Target, the ribonuclease P protein component from Enterobacterales: MINLAFPRKLRLLTSNDFRSVFKNHHQFGGMQDIIIISRLNTLGHPRLGFTIAKKYIKKAHERNRIKRLIRESFRLKQHNLLTMDFIVFTKKDFTQINNHTIIEILDKVWNDHYRR

Starting antibody Fv (sequential numbering; H: and L: mark its heavy and light chains): VH: QVQLVQSGAEVKKPGASVKVSCKASGYTFTDYGIEWVRQAPRQGLEWMGEILPKVGLIRLNQKFKDRVTMTRDTSTSTVYMELSSLRSEDTAVYYCARTGPGSSMAYWGQGTLVTVSS VL: DIVMTQTPLSLSVTPGQPASISCRSSQSLPDIRGITFLYWYLHKPGQPPQLLIYEASKRASGVPDRFSGSGSGTDFTLKISRVEAEDVGVYYCMQSLLAPRTFGGGTKVEIK

In silico complex, binder last:
Amino acid sequence: MINLAFPRKLRLLTSNDFRSVFKNHHQFGGMQDIIIISRLNTLGHPRLGFTIAKKYIKKAHERNRIKRLIRESFRLKQHNLLTMDFIVFTKKDFTQINNHTIIEILDKVWNDHYRR
Amino acid sequence: QVQLVQSGAEVKKPGASVKVSCKASGYTFTDYGIEWVRQAPRQGLEWMGEILPKVGLIRLNQKFKDRVTMTRDTSTSTVYMELSSLRSEDTAVYYCARTGPGSSMAYWGQGTLVTVSS
Amino acid sequence: DIVMTQTPLSLSVTPGQPASISCRSSQSLPDIRGITFLYWYLHKPGQPPQLLIYEASKRASGVPDRFSGSGSGTDFTLKISRVEAEDVGVYYCMQSLLAPRTFGGGTKVEIK
């Protein structure tokens, strides 16, 4: 059985973790106000961070819904992904997008970053 | 001391392909992405795509996705851009550039003129 | 694609006088954890493009302090406090928030 947990080692946790991705990120992706940046790491596994700003998504339950979809999508793909640090961030207005569409966007972005 | 040296000018007929090389030196080749940008006569700059040499990950401008191939050879520290089904509108100077601070394009090759004429 | 619009299309400047170039994006380039993905390049005749400014306001290595970048959202500005003869060329803004990276149409700077 493949381990699909989301432990602390798969997370960007510190300001330095986030800053290192922004300092020399490799790629931008996304559509419909979901934006992903990524940078190769040396850890042997991918990591995920995100910024879901209150100024773009005002209701807490909507922020929590989107965070859950991002985490779940990443968690299920973790063993297929290149060893990159990923930051997902959002722009306004995507709260009207249903779960299925968000998952489709995320799956396309993750597929672009699969190992071979 | 970072250098990107491109292959020489090419003259091609419509419908042919051209492959431009970009040889990198003065740094660890696999640590940085390589971008491709072109400029047609009397036109602005146009981004074509990028490659991450360590893993071969490519992102292309949708405009070119069916006509552009990017590859790399880590043993020679060289990236290649191939443009197929050439048209006269593809006459341009083609540049490779290495990424720099803030994901900029900070170090540029000298450019390669590709002329497409019947 | 994010469209970048530059004004003016050309500037003719007396040496030693200031110059200002505007760049407007078709969508907001939001500040993400203090980072704005907006860049300025100078393309001199016979040379490849050269990076001047990254992250909207940071000067690249070796760029004189007479060059400054500012702005946020959709509106960005490059200023040259005192134009010199070597500043002649075409200036481009570029965004890298979303692929494809897109350049403005260019602003030609000439000496009067």

Every structure and effect on binding described here comes from computation, not experiment.

## Design 1

Would the H:K54→E, L:R33→F variant be a stronger or a weaker binding candidate?

Result: Weaker, by prediction, so the starting antibody remains the incumbent. In CDR-L1, phenylalanine keeps arginine's packing against target F18 and F22 but lacks its hydrogen bond to T51. In CDR-H2, glutamate still rests on target L40, while H:R59 loses its salt bridge to target D112. Either loss could matter.

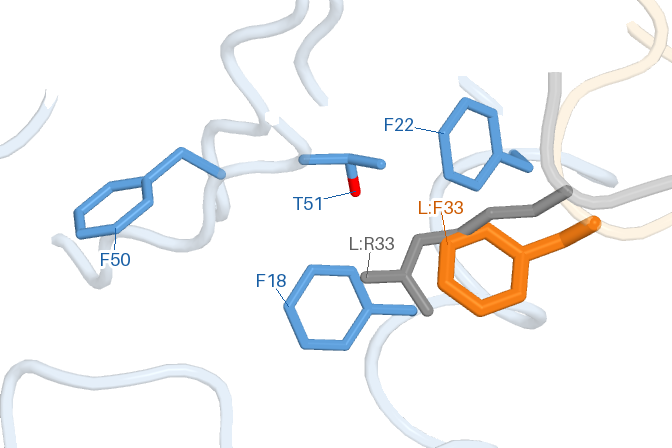
L:R33→F, with the old side chain gray, the new one orange, and target F18, F22, F50 and T51 blue. Dashes in these pictures mark polar contacts in a single prediction; the discussion ignores those that don't recur across predictions.

## Design 2

Do H:L57→I and L:I35→L improve complementarity with the target?

Result: No, predicted binding worsens greatly. In the incumbent, H:L57 lies against target Q27 and L:I35 against target F22. Both mutations merely move a side-chain branch, but the variant cannot be placed reliably on the target, so contacts offer no explanation.

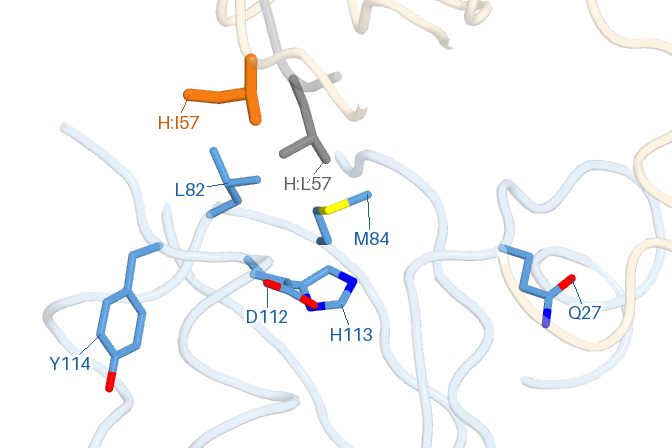
H:L57→I, shown with target Q27, L82, M84 and D112.

## Design 3

Do L:R33→I and L:E55→Q reduce affinity for the target?

Result: No, predicted affinity increases, and this design becomes the incumbent. Isoleucine gives up the hydrogen bond to target T51 but still packs against F18 and F22, whose rings may suit a compact hydrophobic partner. In CDR-L2, L:Q55 grazes target F22, where glutamate makes no lasting contact.

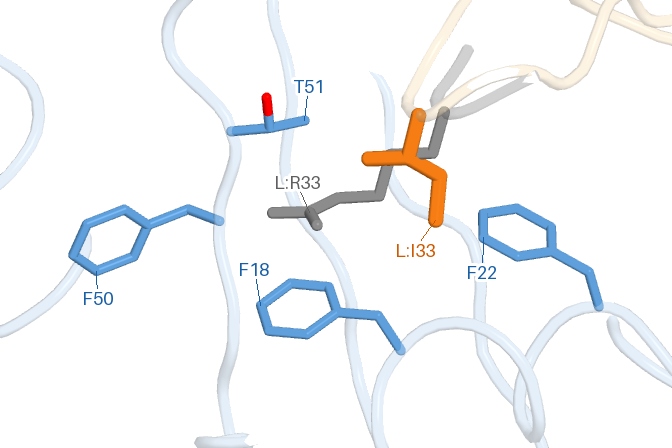
L:R33→I beside target F18, F22, F50 and T51.

## Design 4

Would H:T99→I with L:I33→A make a stronger or a weaker candidate?

Result: Far weaker, the prediction suggests. The incumbent sets H:T99 of CDR-H3 against target H25, and L:I33 against target F18 and F22. Alanine may be too small to cover those rings, but the variant has no dependable modelled arrangement, and either mutation could be responsible.

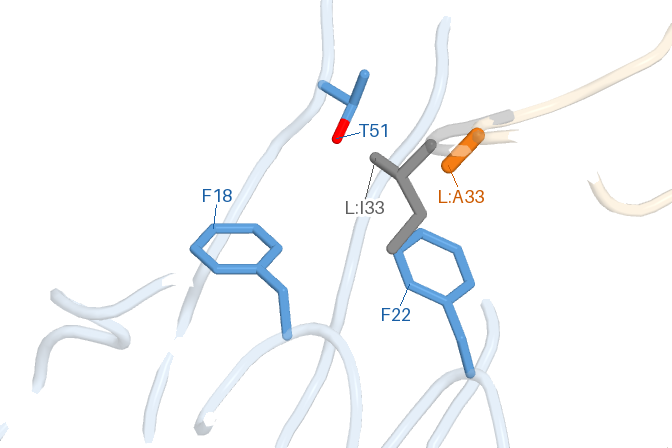
L:I33→A with target F18, F22 and T51.

## Design 5

Do H:K54→E and L:S28→W improve the fit at the interface?

Result: No, computed binding worsens. In CDR-L1, the backbone of L:S28 hydrogen-bonds to target K91, whereas tryptophan only brushes K91 and Y56. H:E54 stays against target L40, but neighbouring H:V55 loses its packing there. Both designs containing H:K54→E fare worse, although neither isolates it.

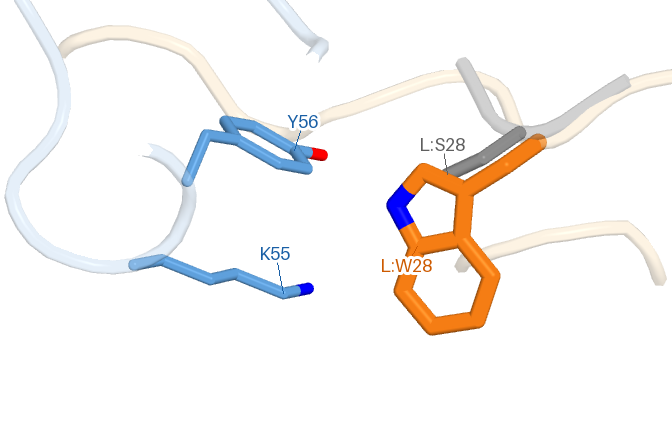
L:S28→W near target K55 and Y56.

## Design 6

Does the reversion L:I33→R reduce affinity?

Result: Yes, affinity is predicted to fall, so isoleucine stays. Arginine lies against target F18, F22 and T51 without recovering its hydrogen bond, and contacts around target F28 rearrange. This single mutation isolates a preference for isoleucine, plausibly because a charged group is costly to bury in this patch.

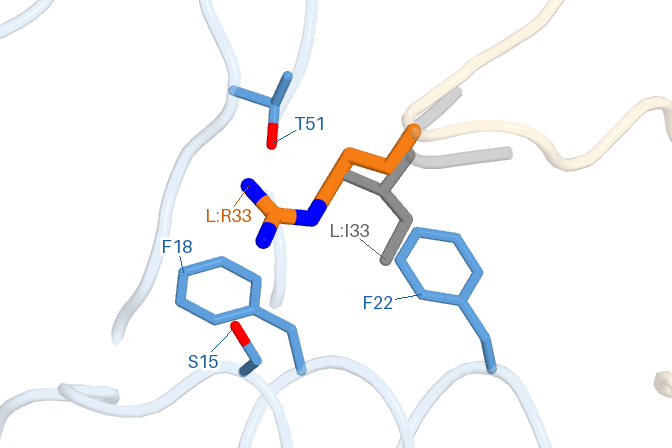
L:I33→R among target S15, F18, F22 and T51.

## Design 7

Would the H:D31→T variant bind more strongly or more weakly?

Result: Neither; it is predicted to be about equivalent, and the incumbent stays. This CDR-H1 aspartate has no consistent target partner, and threonine only skims target H26. Some contacts shift elsewhere, but the position appears too peripheral for its charge to matter much.

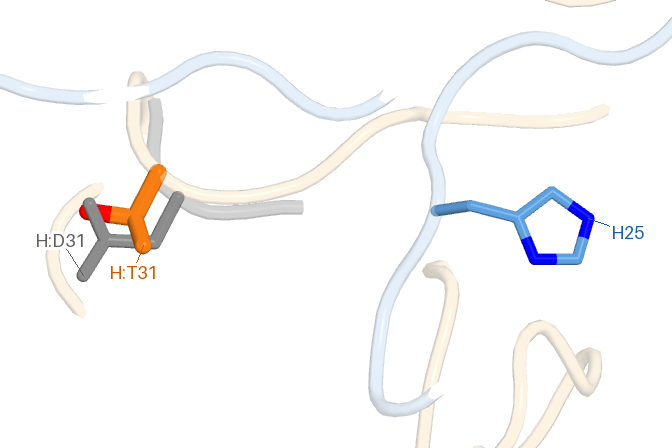
H:D31→T, shown with target H25.

## Design 8

Does H:T99→Y improve complementarity?

Result: No, modelled binding worsens. Tyrosine keeps threonine's contact with target H25 and adds packing on H26 and a hydrogen bond to its backbone. However, H:L52, H:S103 and L:I33 lose their packing against target Q27, F28 and F18, respectively. The large ring may gain local contacts by unsettling the wider interface.

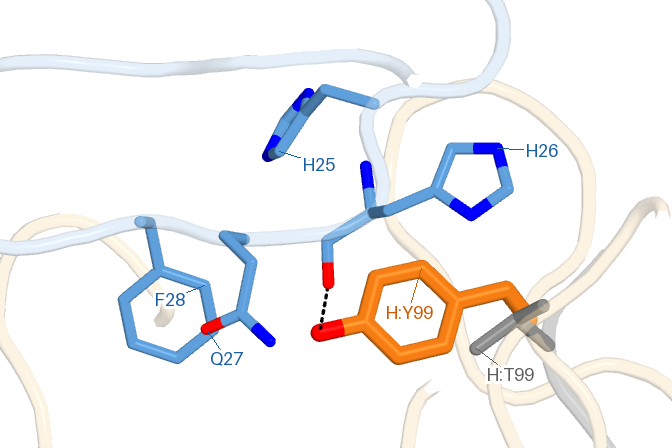
H:T99→Y alongside target H25, H26, Q27 and F28.

## Design 9

Does L:Q27→Y lower affinity for the target?

Result: No, computed affinity rises, making this the incumbent. In CDR-L1, glutamine hydrogen-bonds to target K91; tyrosine instead packs against K91 and hydrogen-bonds to target D33. It probably suits these loop residues because its ring can lie along the lysine while its hydroxyl reaches the aspartate.

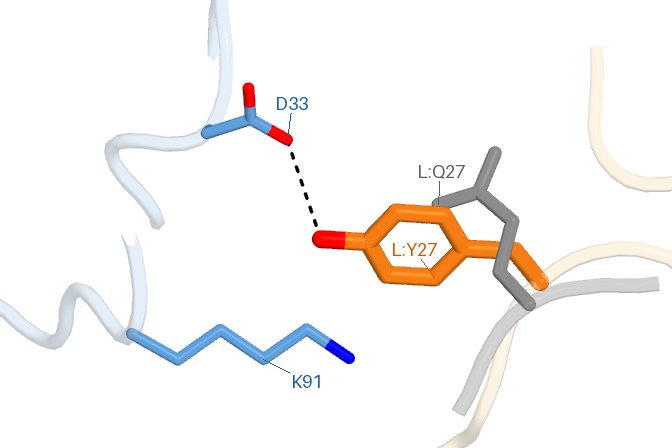
L:Q27→Y with target D33 and K91.

## Design 10

Would H:L52→I with L:F37→L give a stronger or a weaker candidate?

Result: Stronger, according to the prediction, and both mutations are kept. In CDR-H2, isoleucine preserves leucine's contacts with target H26 and L40. In CDR-L1, L:F37 meets target F22, H25 and I37, whereas leucine keeps only F22. Meanwhile, L:I33 gains packing against target R19. The smaller side chain may let the loop settle differently, but the contacts do not clearly explain the gain.

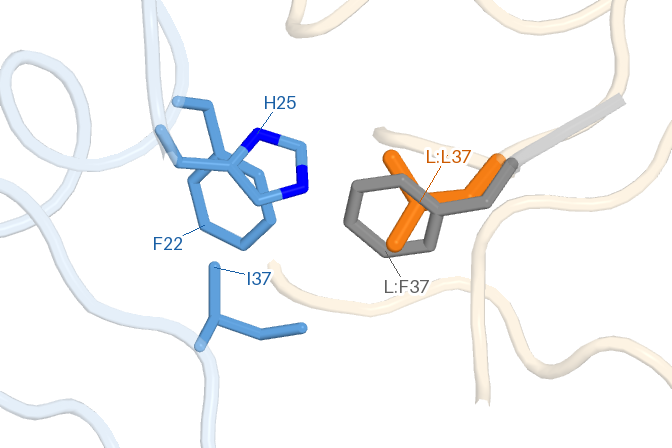
L:F37→L beside target F22, H25 and I37.

## Design 11

Does H:Y32→F improve the match between the surfaces?

Result: No, predicted binding is essentially unchanged, and tyrosine is retained. Either ring at this CDR-H1 position rests against target N24, suggesting that the hydroxyl contributes little.

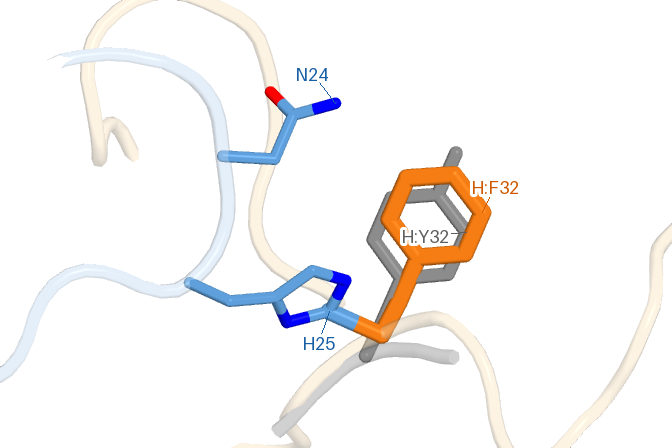
H:Y32→F next to target N24 and H25.

## Design 12

Do H:V55→A and L:A99→G reduce affinity?

Result: No, affinity is expected to increase, and this becomes the incumbent. H:A55 only grazes target L40, against which valine packs. In CDR-L3, glycine lightly touches target Q27 and F28, where alanine brushes F28 alone. Elsewhere, framework residue H:W47 now packs against target Q27, H:E50 hydrogen-bonds to that residue's backbone, and H:T99 hydrogen-bonds to target N24. Trimming one or both side chains may let this target loop sit closer.

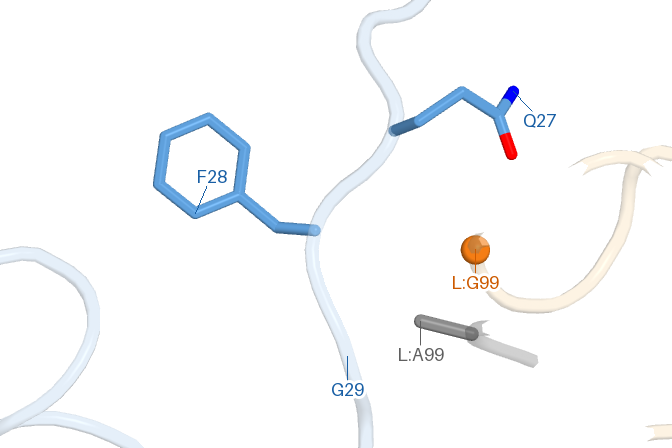
L:A99→G alongside target Q27, F28 and G29.

## Design 13

Would the L:S28→A, L:I32→L variant be a stronger or a weaker binder?

Result: Much weaker, as modelled. Local contacts do not explain the drop: L:A28 keeps the backbone hydrogen bond to target K91, and L:L32 retains target F22 and F89 while adding I37. The cost may lie in the heavy chain, where H:E50 loses its hydrogen bond to the target backbone at Q27, and H:S103 loses those at F22 and N24.

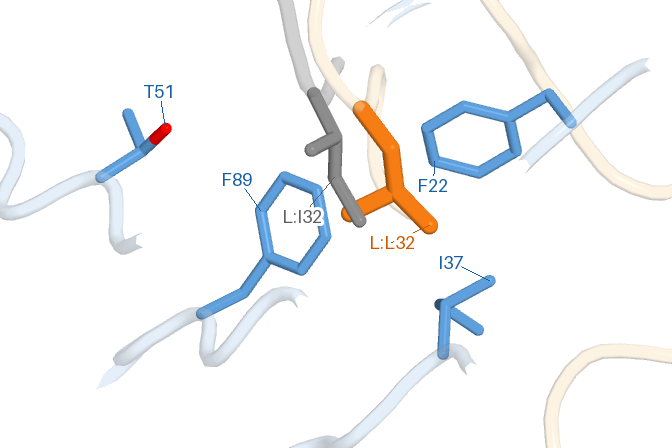
L:I32→L among target F22, I37, T51 and F89.

## Design 14

Do H:R59→M and H:G102→Y improve complementarity?

Result: No, binding is predicted to worsen. Methionine packs against target Q27 and F28, as arginine does. In CDR-H3, glycine scarcely touches target F22 and K23, while tyrosine forms backbone-to-backbone hydrogen bonds with both and packs on F22. However, H:W47 loses its packing on target Q27, and H:E50 its hydrogen bond there, which may outweigh those gains.

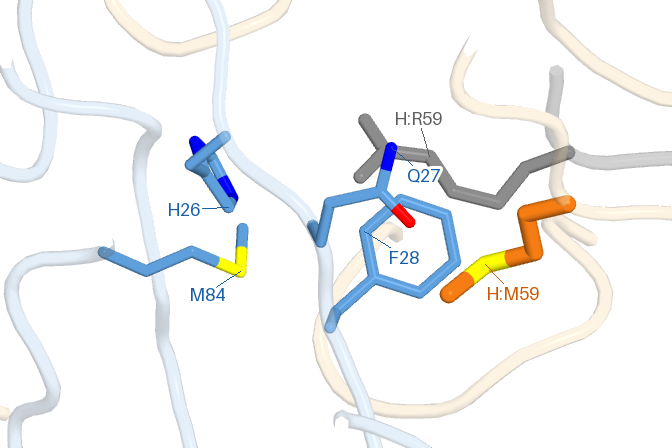
H:R59→M with target H26, Q27, F28 and M84.

## What the target wants

Design 12 is the best overall, with predicted binding far better than the starting antibody's. It carries H:L52→I, H:V55→A, L:Q27→Y, L:R33→I, L:F37→L, L:E55→Q and L:A99→G.

Its sequence: VH: QVQLVQSGAEVKKPGASVKVSCKASGYTFTDYGIEWVRQAPRQGLEWMGEIIPKAGLIRLNQKFKDRVTMTRDTSTSTVYMELSSLRSEDTAVYYCARTGPGSSMAYWGQGTLVTVSS VL: DIVMTQTPLSLSVTPGQPASISCRSSYSLPDIIGITLLYWYLHKPGQPPQLLIYQASKRASGVPDRFSGSGSGTDFTLKISRVEAEDVGVYYCMQSLLGPRTFGGGTKVEIK

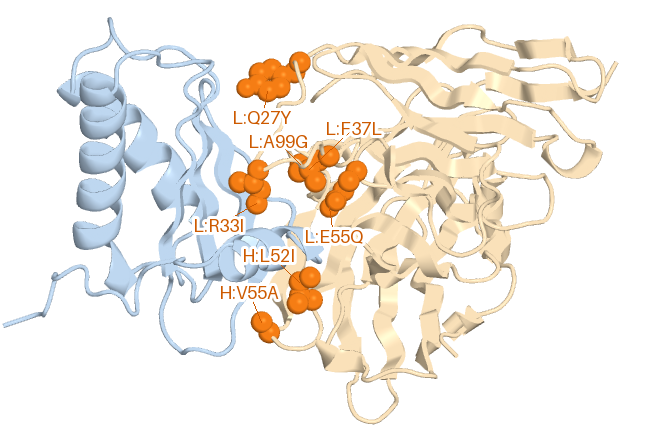
The final complex, with the target pale blue, the binder pale orange, and side chains that differ from the start as orange spheres.

The predictions favor aliphatic side chains around target F22, supplied by L:I32, L:I33, L:I35 and L:L37, with L:L97 and L:L98 covering target I35. Beside target D33 and K91, they favor L:Y27, which can both pack and hydrogen-bond. Only the benefits of L:I33 and L:Y27 are isolated by single mutations.

Along target F22 to F28, they favor polar partners: H:S103, H:T99, H:E50 and L:S96 provide hydrogen bonds, while H:W47, H:I52, H:L57 and H:R59 pack alongside. The small residues H:A55 and L:G99 are favored as a pair.

They disfavor arginine at L:33 and tyrosine at H:99. Paired mutations also suggest caution with glutamate at H:54, alanine at L:33, replacing L:S28, and leucine–isoleucine swaps at H:57, L:32 and L:35. Added local contacts are not enough: the favored designs also keep the target's N24–F28 loop well engaged.